User: One leucine on a helix of my target sits against three binder side chains at once. The target is a DUF2249 domain-containing protein from Hyphomicrobiales, and the binder is an antibody Fv.

Target: MPLDTTAPLSVLDVRRLPCELRRATIIESFDALEPGQALEIVNSFDPVPLRQHFEERTLVGFGWDYLEQGPDIWRIRLTRR

Starting binder: VH: QVQLVQSGAEVKKPGSSVKVSCKASGGTLSNLIISWVRQAPGQGLEWMGWILVYGGFTNYAQKFQGRVIITADESSNTAYMELNSLKSEDTAVYYCAKIQAIFSSSSSSPSSFVFKIWGQGTMVTVSS VL: DIVLTQTPLSLPVSLGDQASISCRSSQSVVDPDGKTFLHWYLQKPGQSPKLLIYKASNRASGVPDRFSGSGSGTDFTLKISRVEAEDLGVYFCSQISETLVGTFGAGTKLELK

Co-folded model of the target and the binder:
Amino acid sequence: MPLDTTAPLSVLDVRRLPCELRRATIIESFDALEPGQALEIVNSFDPVPLRQHFEERTLVGFGWDYLEQGPDIWRIRLTRR
Amino acid sequence: QVQLVQSGAEVKKPGSSVKVSCKASGGTLSNLIISWVRQAPGQGLEWMGWILVYGGFTNYAQKFQGRVIITADESSNTAYMELNSLKSEDTAVYYCAKIQAIFSSSSSSPSSFVFKIWGQGTMVTVSS
Amino acid sequence: DIVLTQTPLSLPVSLGDQASISCRSSQSVVDPDGKTFLHWYLQKPGQSPKLLIYKASNRASGVPDRFSGSGSGTDFTLKISRVEAEDLGVYFCSQISETLVGTFGAGTKLELK
Repeated sequence: MPLDTTAPLSVLDVRRLPCELRRATIIESFDALEPGQALEIVNSFDPVPLRQHFEERTLVGFGWDYLEQGPDIWRIRLTRR
Repeated sequence: QVQLVQSGAEVKKPGSSVKVSCKASGGTLSNLIISWVRQAPGQGLEWMGWILVYGGFTNYAQKFQGRVIITADESSNTAYMELNSLKSEDTAVYYCAKIQAIFSSSSSSPSSFVFKIWGQGTMVTVSS
Repeated sequence: DIVLTQTPLSLPVSLGDQASISCRSSQSVVDPDGKTFLHWYLQKPGQSPKLLIYKASNRASGVPDRFSGSGSGTDFTLKISRVEAEDLGVYFCSQISETLVGTFGAGTKLELK
């Protein structure tokens, strides 16, 4: 059976953080996940450089699912596989 | 899990400088936000500043602006706090601490943070 | 510019007593959604501080259920239902701002009578 999509997601809302702190906060939070766990990121823009960071990492699988695609609020489910 | 191991105790004269190290193990420093906090004998905790190792961004408490320099060396996985122009009132235990984001069950909540992991502390004694 | 005021500064107890520690903030540490950014740390003698309670009422991993936190807005309370010897030390309330500036209360020393 696929992952249970009705389970609550942990939510990390970075919109009030200075932009320079958002990337590190998200990466550290992802690295603290167990395989199969996910977090929802809430951001004020599409964090394309962050997605590219995860795509360049070859040792840990990830899922990237847009839950809301702006224009003002961007919600992404970031899953550790 | 990340552990933070600090350099050993130091005895310094007034007017000199001290540089305390904080080495991360069990994880890389590059994505961490490391804060420095001191505690004078018998006193409370006093925030000094932080560094985001990626990008080299820092923020210092106004009390220490101009005297504190917080740096990091990714190759040695170590953060540093340097305090200049030491005075006797700078005698304290100096801690490094990792800042950790707290998750929310609601997507409308702002982020929150804690000092999750602390180094063992470094006693710095400033005396003539 | 948040100031955290703890009372009492010293709390003498006997083992098995109930203990109550107060923390008051100069500004609300509750966001518009009612989420609370006030946290509690315990510093045991000779040790570094350790996270005890986060977001006013959530116990950190490994913290016994005799510890409970409550409060909102500007007034917060930490309670210990039955004090044990391992609970002795200094309790600090704290918050971290959106720019990651840390603020600590002055501490409450829990000590034997």

How do they meet?

Model: Every structure and binding outcome here is computed, and none is measured. With each chain numbered sequentially, that leucine is target L21, which meets heavy W50, heavy L52 and light L100. The long heavy CDR3 loop forms backbone hydrogen bonds with target V11 and D13. Salt bridges join heavy K98 to target E28 and light E98 to target R16.

User: Does a variant with heavy S to V at position 106 and F to M at position 113 gain or lose affinity?

Model: Neither, by prediction, so the start remains the incumbent, the design to beat. Heavy F113 lies against target L17 and T25, while methionine keeps only T25. Valine loses a faint touch on target V11. The pose shifts, giving up packing on target I27 and E28 but bringing light L100 onto target L17, which may compensate.

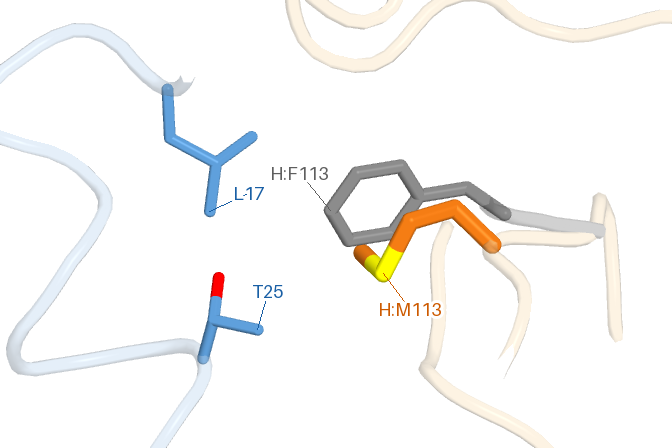
Heavy F to M at position 113, with the old side chain gray, the new one orange, and target L17 and T25 blue. The close-ups each come from a single predicted structure, whose polar contacts are dashed; the discussion ignores those that don't recur across predictions.

User: How would you classify heavy S to R at position 107 with light D to Y at position 31?

Model: As affinity-enhancing in the prediction, making this the incumbent. The serine had a backbone hydrogen bond to target R75. Arginine rests against target L9 and forms a salt bridge with E40, which plausibly outweighs the nearby positive charge of R75. The tyrosine newly grazes target R16, so either substitution may contribute.

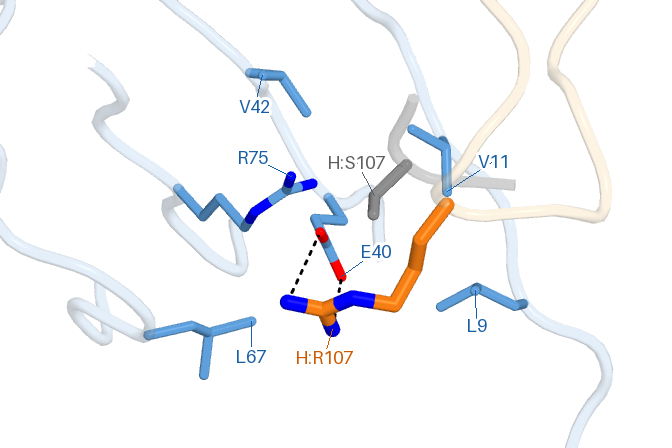
Heavy S to R at position 107, near target L9, E40 and R75.

User: Could heavy P to Y at position 110, S to R at position 111 and F to V at position 113 cost some grip?

Model: Yes, the predicted grip loosens greatly, and no reliable pose emerges. In the incumbent, heavy S111 hydrogen-bonds to the backbone of target V11 and D13, with heavy P110 alongside. Bulky replacements may crowd that strand, while valine has less reach toward target L17 and T25.

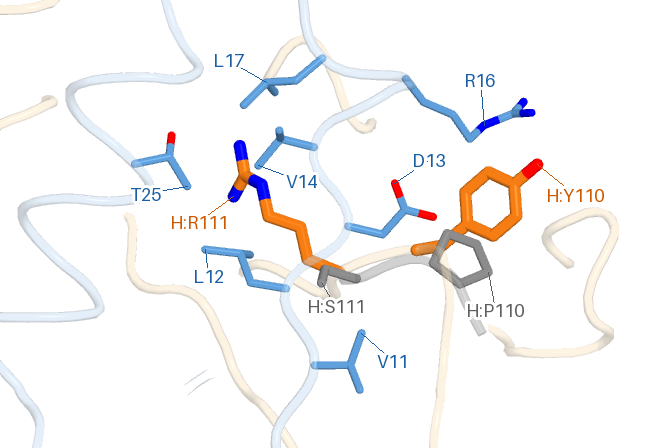
Heavy S to R at position 111 and P to Y at position 110, overlaid on the earlier pose near target V11, D13 and R16.

User: Is affinity gained or lost with heavy F to D at position 57, heavy S to K at position 111 and light E to Q at position 98?

Model: A large loss is predicted, with no dependable placement. Aspartate would put a negative charge where phenylalanine meets target E20. Lysine lacks serine's small hydroxyl beside the target strand, and glutamine cannot keep the salt bridge to target R16.

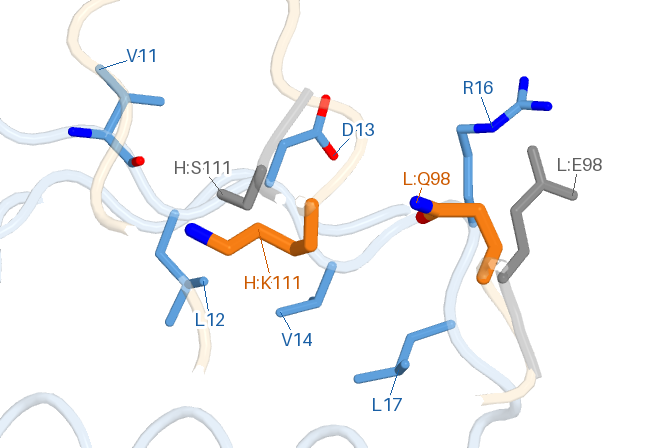
Heavy S to K at position 111 and light E to Q at position 98, overlaid on the earlier pose near target D13 and R16.

User: Where would you class heavy I to L at position 33 with F to G at position 103?

Model: As strongly affinity-reducing in the model. Heavy F103 covers target S10, S29 and L39, whereas glycine only brushes S10 and V11. Heavy position 33 makes little contact either way, so the missing ring is the likelier cause.

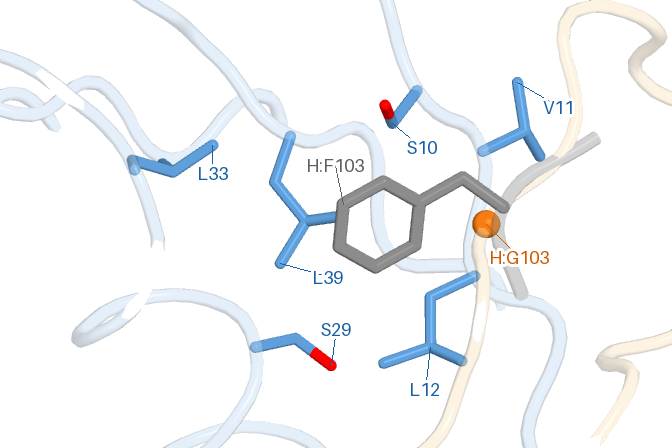
Heavy F to G at position 103, near target S10, S29 and L39.

User: Might heavy N to L at position 31 and light T to V at position 99 weaken the hold?

Model: Yes, the computed hold is far weaker and the pose uncertain. The asparagine lies against target I27, and the threonine skims target P18. Both substitutions remove polar groups with little change in size, but these contacts do not explain so large a drop.

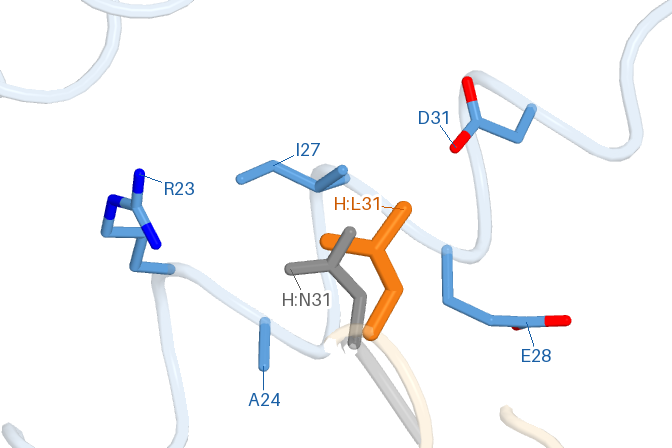
Heavy N to L at position 31, overlaid on the earlier pose near target A24, I27 and E28.

User: Which way does affinity move with heavy S to N at position 105 and light T to S at position 99?

Model: It is predicted to stay about level, so the incumbent stands. Asparagine grazes target L9 as serine did, and light S99 gives up a marginal touch on target P18. Little changes at the interface.

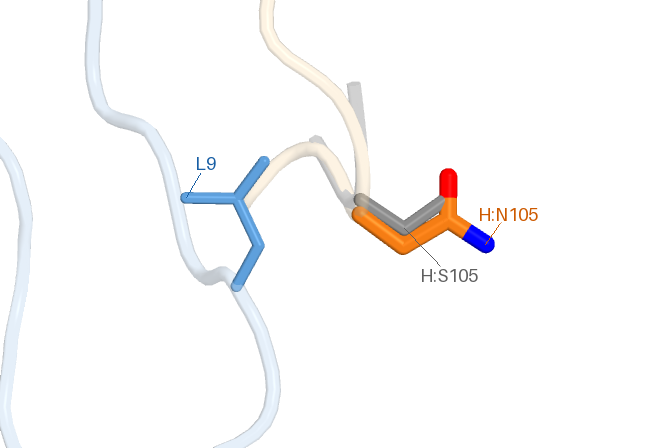
Heavy S to N at position 105, beside target L9.

User: How do you rate heavy L to T at position 52, S to G at position 105 and R to H at position 107?

Model: As sharply reducing predicted affinity, with no trustworthy pose. Threonine offers less hydrophobic surface than leucine to target L21 and A24. Histidine, shorter and mostly neutral, is unlikely to keep the salt bridge to target E40, and glycine may slacken the loop.

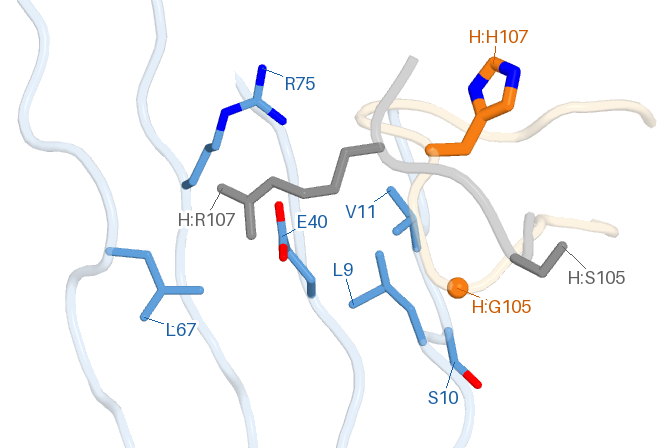
Heavy R to H at position 107 and S to G at position 105, overlaid on the earlier pose near target L9 and E40.

User: Could heavy R to E at position 107 with light E to W at position 98 loosen the grip?

Model: Yes, the modelled grip loosens severely, and the binder has no clear placement. Glutamate would face target E40 with a like charge, and tryptophan cannot form a salt bridge with target R16. Two charge pairs are probably lost together.

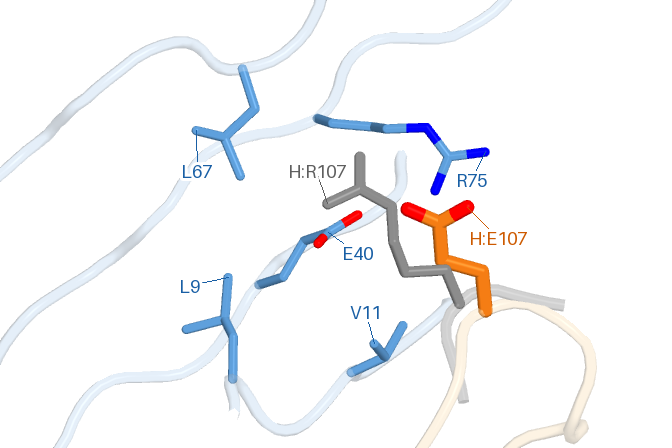
Heavy R to E at position 107, near target L9, E40 and R75.

User: Does heavy N to Y at position 31 with W to A at position 50 raise or lower affinity?

Model: It lowers predicted affinity. Tyrosine keeps target I27 and adds A24, but alanine loses tryptophan's contact with target L21. Heavy F57 now reaches that leucine, apparently without making up for the larger ring.

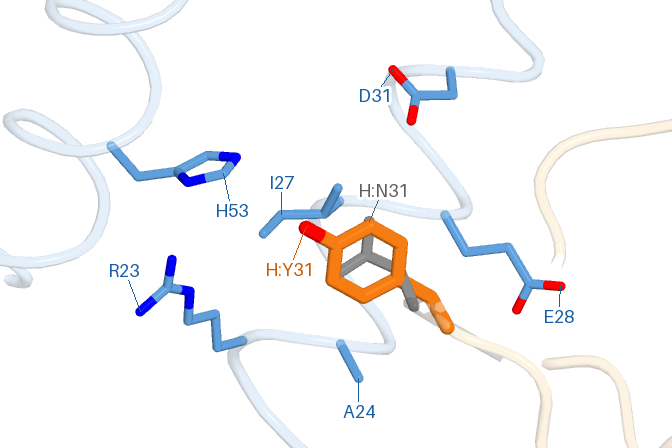
Heavy N to Y at position 31, near target A24 and I27.

User: What class fits heavy F to Y at position 103 with S to T at position 111?

Model: Strongly affinity-reducing, by prediction, and the pose is unresolved. Tyrosine adds a hydroxyl where the ring meets target S29 and L39, and threonine adds a methyl beside the target backbone. Either spot may be too snug for the addition.

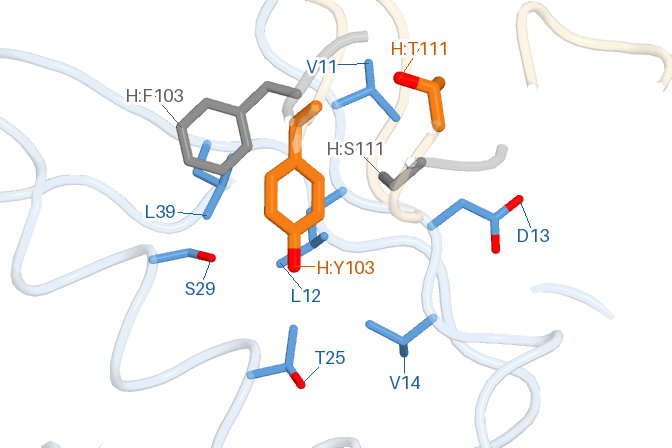
Heavy F to Y at position 103 and S to T at position 111, overlaid on the earlier pose near target D13, S29 and L39.

User: Would heavy F to E at position 57 and R to G at position 107 cost any grip?

Model: Yes, a great deal in the prediction, which gives no firm pose. Glycine removes the side chain that engages target L9 and E40. Glutamate again puts an acid by target E20, where repulsion is plausible.

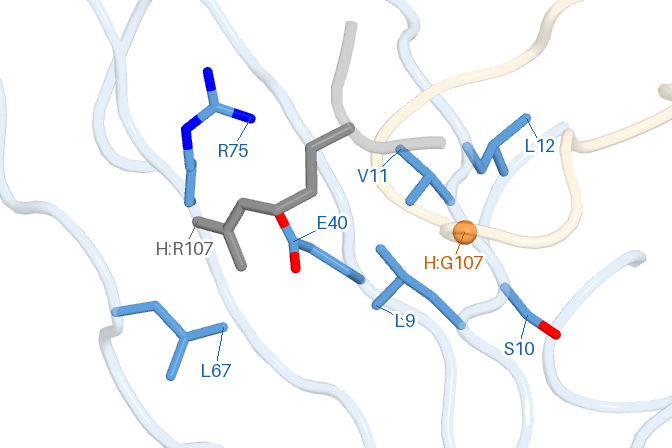
Heavy R to G at position 107, overlaid on the earlier pose near target L9, E40 and R75.

User: Does heavy F to L at position 103 with light P to S at position 32 gain or lose affinity?

Model: It gains predicted affinity and becomes the incumbent. Leucine keeps target S10 and trades S29 and L39 for V11 and L12, so a branched hydrophobic side chain may fit the strand better. Heavy N31 also picks up target A24. The serine drops a faint touch on target R16, and its share cannot be separated.

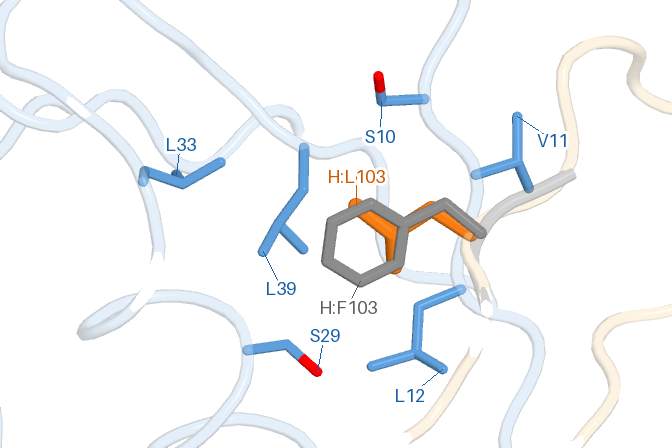
Heavy F to L at position 103, near target S10, V11 and L12.

User: How would you classify heavy F to Y at position 57, K to S at position 98 and S to V at position 106?

Model: As affinity-reducing in the model. Tyrosine still meets target E20 and valine stays peripheral, but serine loses the salt bridge to target E28. That seems the likeliest cause, although heavy N31 also slips off target A24.

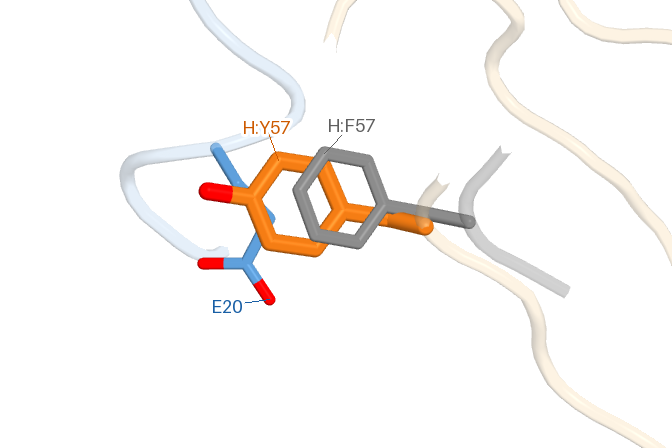
Heavy F to Y at position 57, beside target E20.

User: Could heavy R to K at position 107 with light E to W at position 98 weaken the hold?

Model: Yes, the predicted hold weakens. Lysine keeps target L9 and stays near the positive R75, yet loses the bridge to E40, suggesting that charge alone is not enough. Tryptophan lies on target R16 and adds L17, but offers no opposite charge.

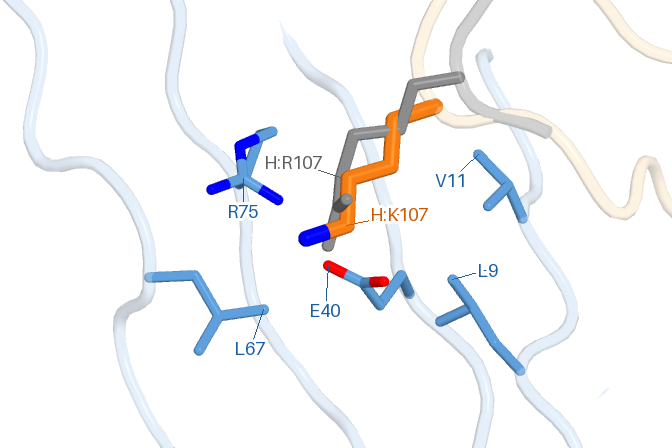
Heavy R to K at position 107, near target L9, E40 and R75.

User: Is affinity gained or lost with heavy L to F at position 32, V to P at position 53 and S to A at position 104?

Model: A gain is predicted, and all three carry forward. Phenylalanine meets target E28 as leucine did, heavy position 53 still makes no lasting contact, and alanine keeps the backbone hydrogen bond to target V11. These unchanged contacts leave the gain unexplained.

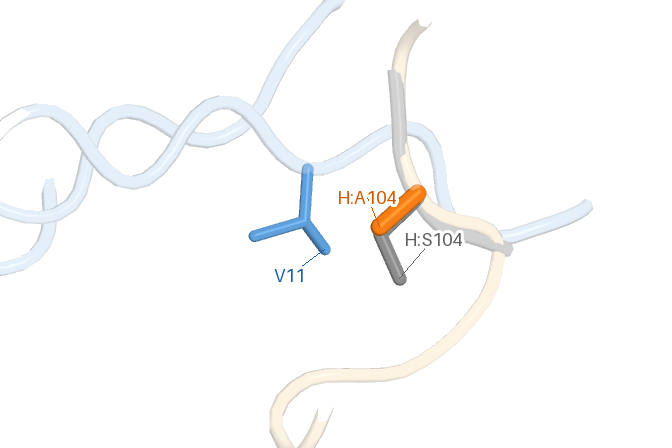
Heavy S to A at position 104, beside target V11.

User: How do you rate heavy S to T at position 105, heavy F to N at position 113 and light T to P at position 99?

Model: As reducing predicted affinity. The small, polar asparagine loses the ring's contacts with target L17 and T25, and light E98 loses its salt bridge to target R16. The other two positions keep their faint contacts, though proline might reshape the light loop.

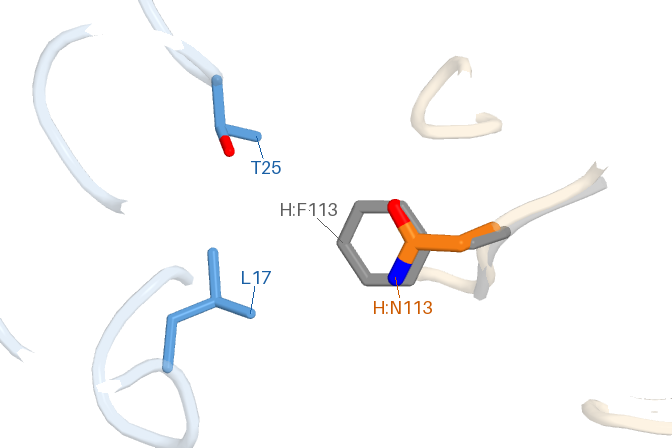
Heavy F to N at position 113, near target L17 and T25.

User: Which design comes out best, and what does this target want?

Model: The best is the incumbent: VH: QVQLVQSGAEVKKPGSSVKVSCKASGGTLSNFIISWVRQAPGQGLEWMGWILPYGGFTNYAQKFQGRVIITADESSNTAYMELNSLKSEDTAVYYCAKIQAILASSRSSPSSFVFKIWGQGTMVTVSS VL: DIVLTQTPLSLPVSLGDQASISCRSSQSVVYSDGKTFLHWYLQKPGQSPKLLIYKASNRASGVPDRFSGSGSGTDFTLKISRVEAEDLGVYFCSQISETLVGTFGAGTKLELK

It carries heavy F32, P53, L103, A104 and R107, plus light Y31 and S32. It is predicted to bind far better than the start, with moderate confidence in the interface.

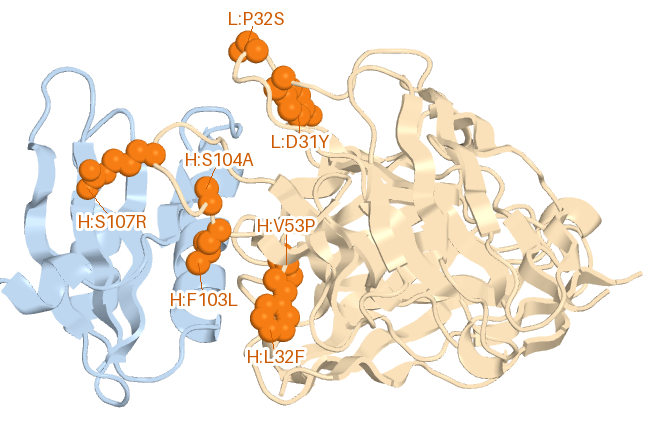
The final complex, with the target pale blue, the binder pale orange and the side chains that differ from the start as orange spheres.

Every variant combines substitutions, so preferences at single positions are inferences. Along the target's strands, the predictions favor leucine at heavy 103, a backbone hydrogen bond from heavy 104 to target V11, and a small serine at heavy 111. They also favor three charge pairs: heavy R107 with target E40, heavy K98 with target E28, and light E98 with target R16.

Around the helix, they favor large hydrophobic side chains, with heavy W50, heavy L52 and light L100 on target L21, and heavy F113 over target L17 and T25. Methionine appears tolerable at heavy 113. They disfavor acids at heavy 57, glycine or tyrosine at heavy 103, added bulk at heavy 111, small side chains at heavy 50 or 113, and substitutions that break the charge pairs.